Researcher: The target is an HTH domain-containing protein from Clostridium: MALTFTKRKEEIYNFIVEYRDEYGFPPSVREIGDKVNIKSTSTVHQHLHSLERLGYIKIFKAVPRGIQVLERPKDK

The starting antibody Fv, numbered sequentially along each chain, is: VH: QVQLVQSGAEVKKPGSSVKVSCKASGYTFTDYLMHWVRQAPGQGLEWMGWIHAGNGNTQYNEKFKGRVTITADKSTSTAYMELSSLRSEDTAVYYCARNFYGKRYWGQGTTVTVSS VL: DIQMTQSPSSLSASVGDRVTITCKASQNIVFKLAWYQQKPGKAPKSLISSASSLQSGVPSRFSGSGSGTDFTLTISSLQPEDFATYFCQQRLRSPWTFGQGTKVEIK

In silico complex, binder last:
């Protein structure tokens, strides 16, 4: 099946892409947490790693705003 | 409250350049991208590029291959798009636009006519 | 570049009709698809983002669906103010390409 997005992951992914189109760079983990009402940065990181594992983003560790939207996301 | 007000219509000869302005108000100009999009008569829309008004970073559609230059003047909250080596195919309405929470806000458009 | 193909290119409809416009992407764009409405002499107006998210102030008769490569804009009951040209745009990656448009005309 094509998409295993939970509603939470969909919200995070949409925010990352929209933020890039608005500002020209990706959001911070804290900004993501604020958008989706998740206070724990470790919980936000868990969602981000899930999105990376699914092939929708790439995460660059130790880089501020180190999130890249993948241009050829995996199909189902 | 967001307003994007563009300069007036222009008639240009092939081979010349045009510079369209877009004055922004109602938001912090330097925080956001300003996009430029054009529409030829009876045609669809074509993204040309963007500038981040605060840091000057740009991205351009490769189709225009160095003919487009996008700049911003922070002191007047005005973005500019200059298109050089004009051809008749460049006759279009040129729009500035900015995104905010998934919605796109557009200027009123600037008609540029290229004819000999 | 990701090509966006709309169909039909035009259609004629009456007030009250259900109208469906499709947009097909040449590559998977997940659900990063926007819809715009444009009336003659006016700038485009945002209707829908991310395939199905209705923008504020847009009437609920407008809806969007789809993911991957196939997307649909539906107007459940066409109103006189809905006669316009509709465009899709992919928002996944630059260049941010648009469909060629669908003109909705009064029958």
């Amino acid at each position: 099946m094509a998409l295993t997005f939970t509603k939470r992951k969909e919200e995070i992914y949409n925010f990352i892409v929209e933020y890039r189109d608005e500002y020209g760079f990706p959001p911070s983990v804290r900004e993501i947490g604020d958008k989706v009402n998740i206070k724990s940065t470790s919980t936000v990181h868990q969602h981000l790693h899930s999105l990376e594992r699914l092939g929708y983003i790439k995460i660059f560790k130790a880089v501020p705003r180190g999130i890249q939207v993948l241009e050829r996301p995996k199909d189902k | 409250q967001v307003q994007l007000v563009q300069s007036g219509a222009e008639v240009k000869k092939p081979g010349s350049s045009v510079k369209v302005s877009c004055k922004a108000s109602g938001y912090t100009f330097t925080d956001y991208l300003m996009h430029w999009v054009r529409q030829a008569p009876g045609q669809g829309l074509e993204w040309m590029g963007w500038i981040h008004a605060g840091n000057g970073n740009t991205q351009y559609n490769e189709k225009f291959k160095g003919r487009v230059t996008i700049t911003a003047d922070k002191s007047t909250s005005t973005a500019y798009m200059e298109l050089s080596s004009l051809r008749s195919e460049d006759t279009a309405v040129y729009y500035c636009a900015r995104n905010f929470y998934g919605k796109r806000y557009w200027g009123q458009g600037t008609t540029v006519t290229v004819s000999s | 570049d990701i090509q966006m193909t709309q169909s039909p290119s035009s259609l004629s409809a009456s007030v009250g009709d259900r109208v469906t416009i499709t947009c097909k992407a040449s590559q998977n764009i997940v659900f990063k698809l926007a819809w715009y409405q444009q009336k003659p002499g006016k700038a485009p107006k945002s209707l829908i983002s991310s395939a199905s998210s209705l923008q504020s102030g847009v009437p609920s008769r407008f809806s969007g669906s789809g993911s991957g490569t196939d997307f649909t804009l539906t107007i459940s009951s066409l109103q006189p103010e809905d006669f316009a040209t509709y465009f899709c745009q992919q928002r996944l990656r630059s260049p941010w390409t648009f469909g060629q448009g669908t003109k909705v005309e009064i029958k």

Modeller: Every structure and outcome here is predicted, with no measured binding behind it.

Researcher: The first step is heavy-chain H35->N + N99->S with light-chain R91->S. All three originals bond to target D21, the arginine through a salt bridge. Would predicted binding stay the same?

Modeller: Yes, about the same, so the baseline stands. The shorter side chains lose those bonds, suggesting they are dispensable here. Light-chain S91 keeps a backbone hydrogen bond to target R20.

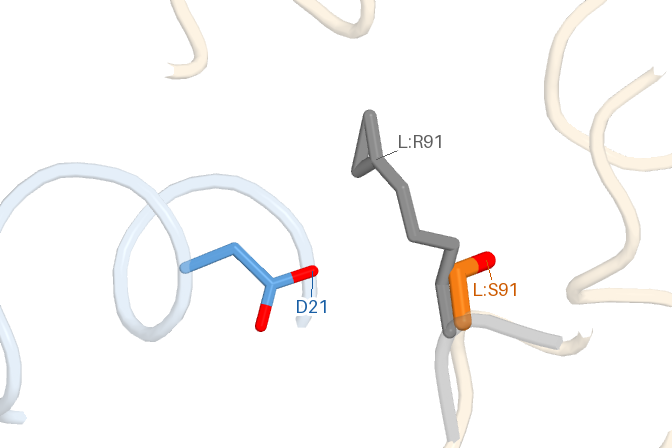
Light-chain R91->S near target D21, with the old side chain gray, the new orange and the target blue. Here and below, any dashes link polar atoms that lie close in one sampled model; some don't hold up in repeat predictions, and the text doesn't count them.

Researcher: Is heavy-chain H52->M with light-chain N28->R + S50->R favourable? The first two only graze the target, while S50 hydrogen-bonds to target N14.

Modeller: No, it is predicted to be unfavourable. The antibody sits differently, with light-chain R50 against target Y23. Arginine may be too long for the serine's place.

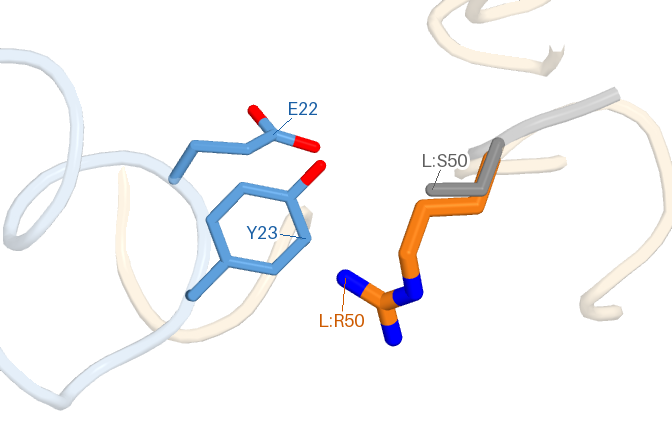
Light-chain S50->R near target E22 and Y23, with the old binder overlaid on the new pose.

Researcher: Heavy-chain Y32 and L33 in CDR-H1 rest against target E22 and Y23, and L33 also meets target G24. Does Y32->V + L33->Y weaken or strengthen the association?

Modeller: It greatly weakens it in the prediction, leaving no reliable placement. A tyrosine ring might crowd the backbone hydrogen bond between heavy-chain 33 and target E22.

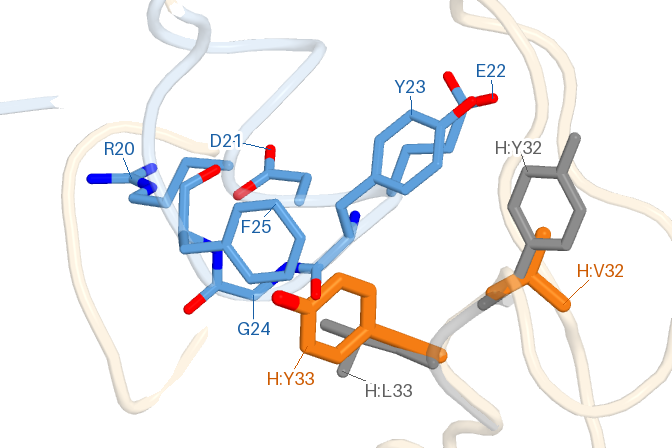
Heavy-chain Y32->V + L33->Y overlaid on the baseline pose, near target E22, Y23 and G24.

Researcher: Light-chain F31 lies against target F5, E10, Y13 and N14; light-chain R93 touches target E71, near the like-charged R72. Would F31->Y + R93->N leave binding unchanged?

Modeller: No, predicted binding decreases. Light-chain N93 still touches target E71. The tyrosine bonds to target E10's backbone and meets L3, but leaves F5, Y13 and N14. Its hydroxyl may draw the ring off that patch.

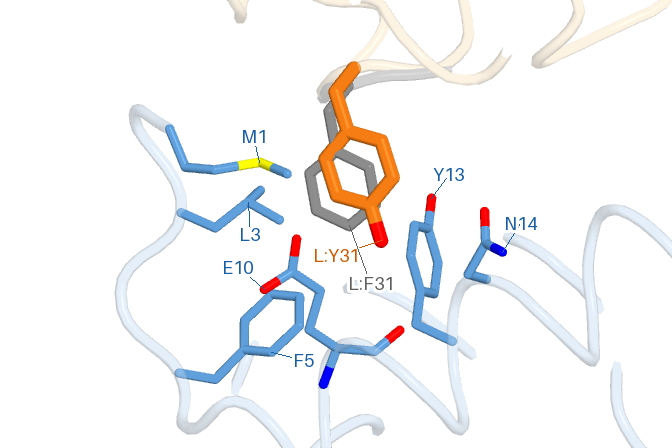
Light-chain F31->Y near target L3, F5, E10, Y13 and N14.

Researcher: Heavy-chain L33 and N99 press on target E22, which heavy-chain F100 only brushes. Is L33->K + N99->Y + F100->R a favourable change?

Modeller: No, the prediction is much worse, with no dependable pose. Positive charges might seem to suit this acidic stretch, but lost leucine packing or added bulk could outweigh them.

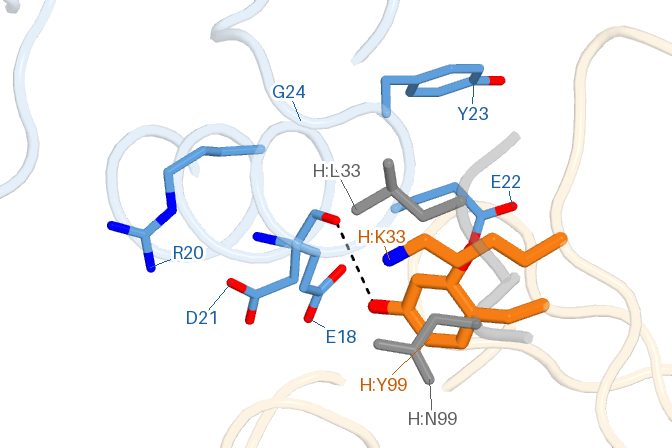
Heavy-chain L33->K + N99->Y near target D21, E22 and Y23.

Researcher: Does heavy-chain Y32->R with light-chain R91->K weaken or strengthen binding? The tyrosine contacts target E22 and Y23, and the arginine pairs with target D21.

Modeller: Neither, as modelled, so the baseline stays. Heavy-chain R32 gains a salt bridge to target E22 and a hydrogen bond to Y23. Light-chain K91 misses target D21, and heavy-chain Y101 loses its bond to target E22. Gains and losses may cancel.

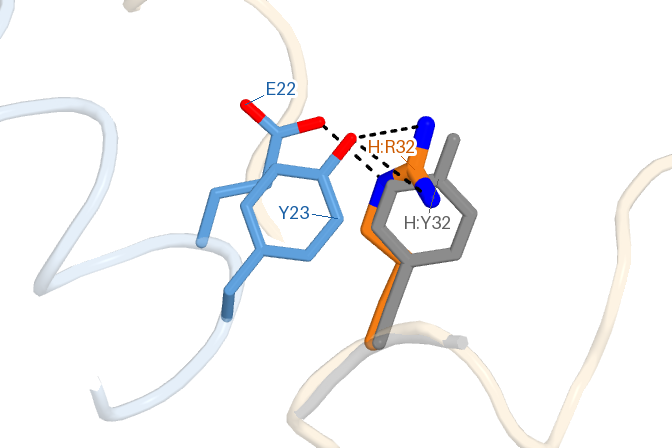
Heavy-chain Y32->R beside target E22 and Y23.

Researcher: Light-chain V30, K32 and L92 together cover target Y13, V17, Y56 and P73, and K32 bonds to target N14. With V30->M + K32->F + L92->W, would binding hold steady?

Modeller: No, it is expected to fall sharply, and no convincing complex emerges. Three larger side chains may overfill this hydrophobic surface.

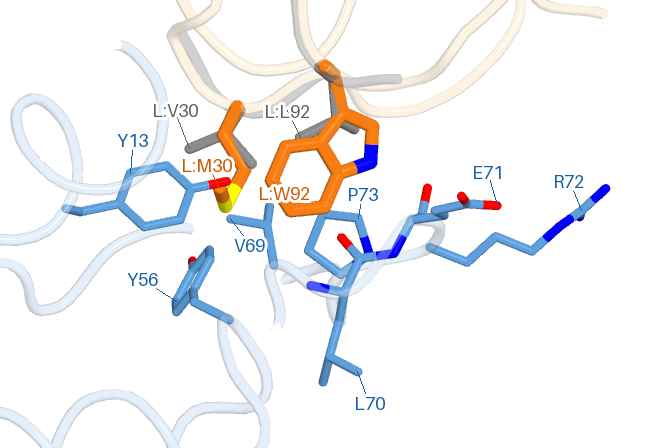
Light-chain V30->M + L92->W overlaid on the baseline pose, near target Y13, Y56 and P73.

Researcher: In CDR-H3, heavy-chain Y101's backbone bonds to target E22 and heavy-chain G102 skims target E18. Light-chain L92 contacts target R20 and P73. Is heavy-chain Y101->R + G102->R with light-chain L92->K favourable?

Modeller: No, it is strongly unfavourable in the model. The pose shifts, heavy-chain R102 takes over bonding to target E22, and light-chain K92 loses steady contact. Lysine probably suits the proline less well than leucine does.

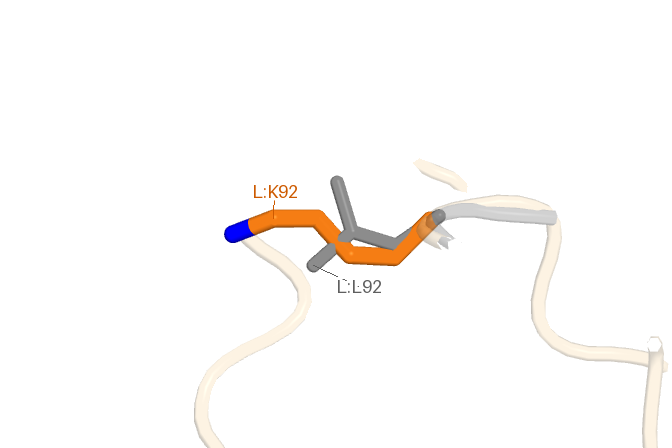
Light-chain L92->K, with the old binder overlaid on the new pose and no target residue close enough to draw.

Researcher: What about heavy-chain Y32->D with light-chain F31->G + R91->E? The originals meet target E22, the F5 patch and D21, respectively. Is the association weaker or stronger?

Modeller: Far weaker by prediction, without a trustworthy pose. The new acids probably repel target E22 and D21, while glycine removes the ring's packing.

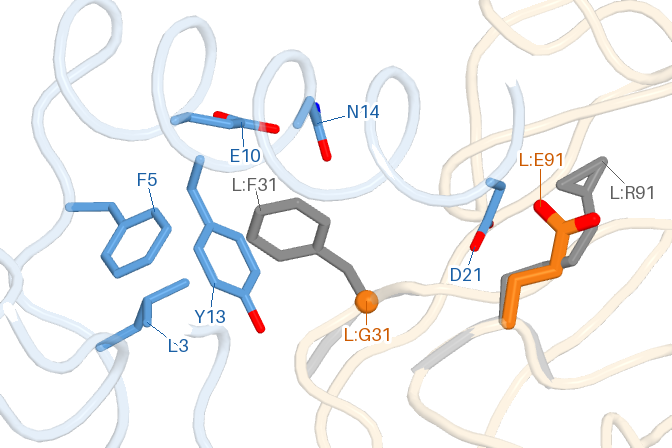
Light-chain F31->G + R91->E overlaid on the baseline pose, near target F5, Y13 and D21.

Researcher: Heavy-chain Y101 bonds to target E22 through its backbone, and light-chain R93 sits by target E71 and R72. If heavy-chain Y101->L with light-chain R93->N were the only difference, would binding stay the same?

Modeller: No, predicted binding increases, and this becomes the baseline. The leucine keeps the backbone bond, and heavy-chain W50 now reaches target G24. The asparagine bonds to target E71's backbone and may relieve repulsion from R72. Neither swap earns sole credit.

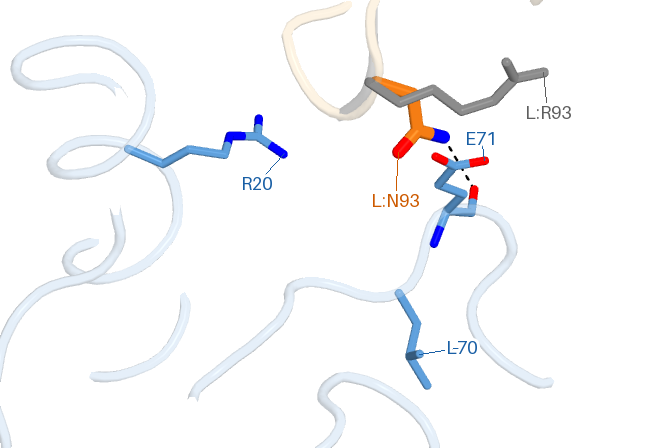
Light-chain R93->N near target R20, L70 and E71.

Researcher: Is heavy-chain Y32->V + F100->M with light-chain F31->Y favourable? The first two originals lie at target E22, the second only loosely, and the third covers the target's F5 patch.

Modeller: No, it is computed to be unfavourable. Both heavy-chain positions keep their contacts, but light-chain Y31 again leaves target F5, Y13 and N14. That repetition points to the tyrosine, without isolating it.

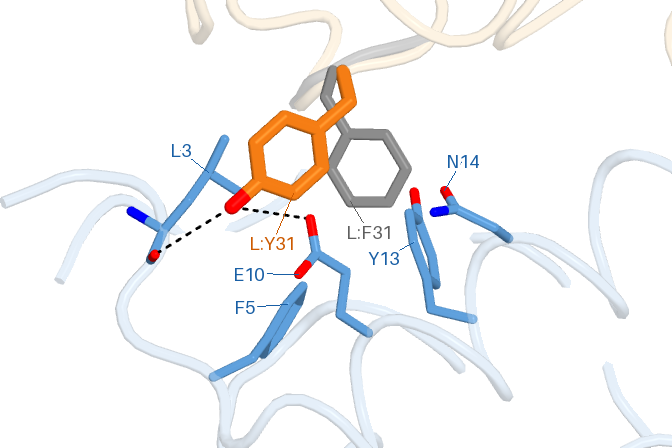
Light-chain F31->Y near target L3, F5, E10, Y13 and N14.

Researcher: Heavy-chain R104 has no lasting target contact, and light-chain W96 grazes target R20 and D21. Does heavy-chain R104->Y with light-chain W96->L weaken or strengthen binding?

Modeller: It weakens predicted binding. Neither new residue holds a contact, and light-chain R91 loses its salt bridge to target D21. The tryptophan may help shape CDR-L3.

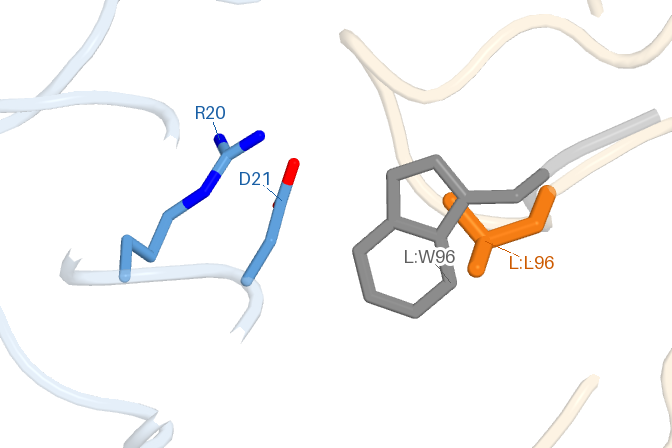
Light-chain W96->L near target R20 and D21.

Researcher: Heavy-chain F100 and L101 border target E22, and light-chain R91 bonds to target R20 and D21. Would heavy-chain F100->L + L101->I with light-chain R91->F leave binding unchanged?

Modeller: No, the model shows a large drop and no settled pose. Serine and lysine were tolerated at light-chain 91, so a rigid, nonpolar ring may fit poorly, though the other swaps could contribute.

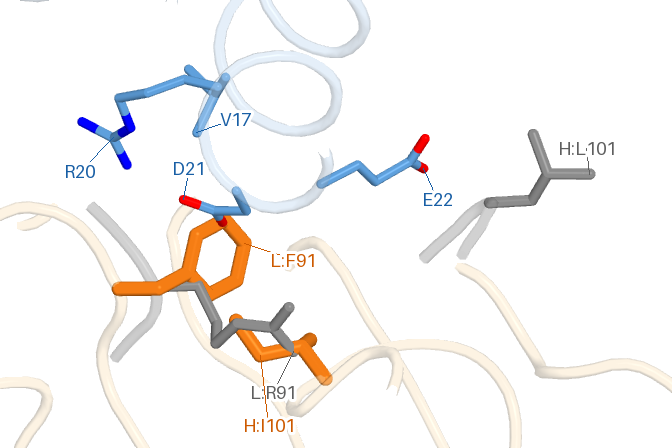
Heavy-chain L101->I with light-chain R91->F overlaid on the baseline pose, near target R20, D21 and E22.

Researcher: Is heavy-chain R104->Y with light-chain K32->A + S53->T favourable? Only the lysine has steady contacts, bonding to target N14 and leaning on V17.

Modeller: Yes, it is predicted to be favourable and becomes the baseline. Heavy-chain Y104 now packs against target D21 and hydrogen-bonds to it, while heavy-chain N99 gains bonds to target E18 and D21. Light-chain A32 just brushes target V17, and light-chain T53 makes no steady contact. Since the same tyrosine made none earlier, trimming the lysine may let the loops resettle.

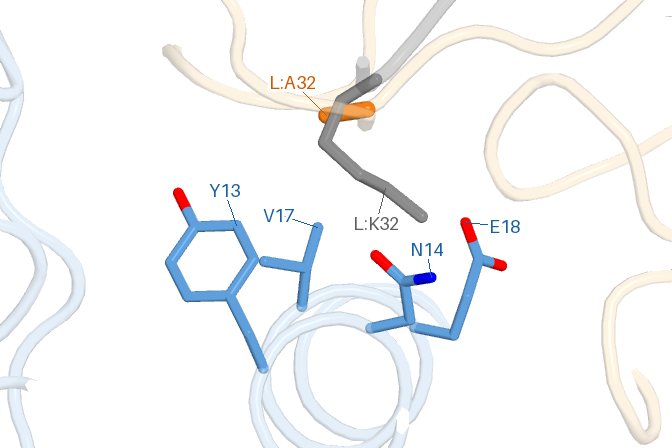
Light-chain K32->A near target Y13, N14, V17 and E18.

Researcher: Heavy-chain H35 bonds to target D21's backbone, and light-chain R91 now forms a salt bridge with target E18. Does heavy-chain H35->N with light-chain R91->Y weaken or strengthen the association?

Modeller: It weakens it greatly in the prediction, with no credible pose. The asparagine was tolerated in the first step, so suspicion falls on another ring at light-chain 91.

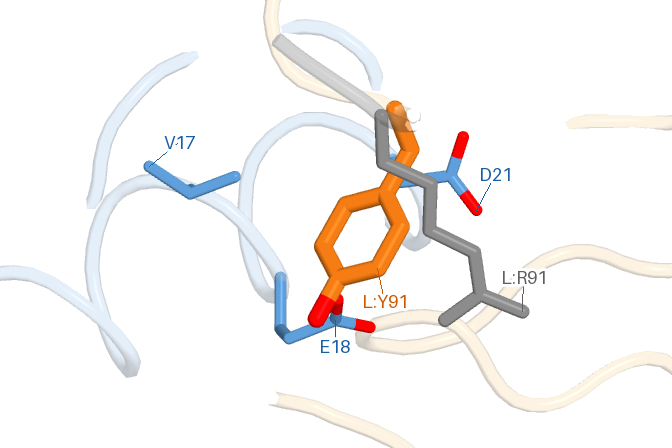
Light-chain R91->Y overlaid on the baseline pose, near target V17, E18 and D21.

Researcher: Which design is best overall?

Modeller: The one carrying heavy-chain Y101->L + R104->Y and light-chain K32->A + S53->T + R93->N. It is predicted to bind far better than the start, with a confidently modelled interface.

Its sequence is: VH: QVQLVQSGAEVKKPGSSVKVSCKASGYTFTDYLMHWVRQAPGQGLEWMGWIHAGNGNTQYNEKFKGRVTITADKSTSTAYMELSSLRSEDTAVYYCARNFLGKYYWGQGTTVTVSS VL: DIQMTQSPSSLSASVGDRVTITCKASQNIVFALAWYQQKPGKAPKSLISSASTLQSGVPSRFSGSGSGTDFTLTISSLQPEDFATYFCQQRLNSPWTFGQGTKVEIK

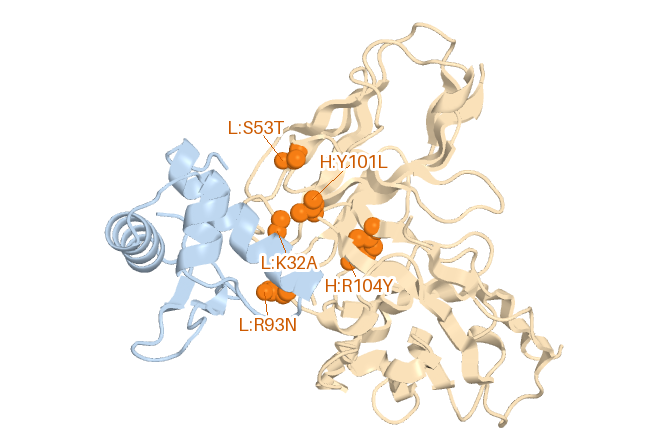
The final complex, with the target pale blue, the binder pale orange and the changed side chains as orange spheres.

Researcher: What does this target want from a binder?

Modeller: Along the target's E18 to G24 stretch, the predictions favour leucine at heavy-chain 33, hydrogen-bonding side chains at heavy-chain 99 and 104, and backbone bonds from heavy-chain 33 and 101 and light-chain 91 and 92. Arginine suits light-chain 91, although serine and lysine were tolerated.

The target's F5, Y13, Y56 and P73 surface appears to prefer the existing nonpolar residues, light-chain V30, F31 and L92, with a small neighbour at light-chain 32. Beside target E71 and R72, the best design uses a neutral, polar residue at light-chain 93.

The predictions argue against rings at light-chain 91, tyrosine at light-chain 31, acids facing target D21 and E22, and several large or positive side chains added at once. Every swap came in combination, so each single-position preference remains an inference.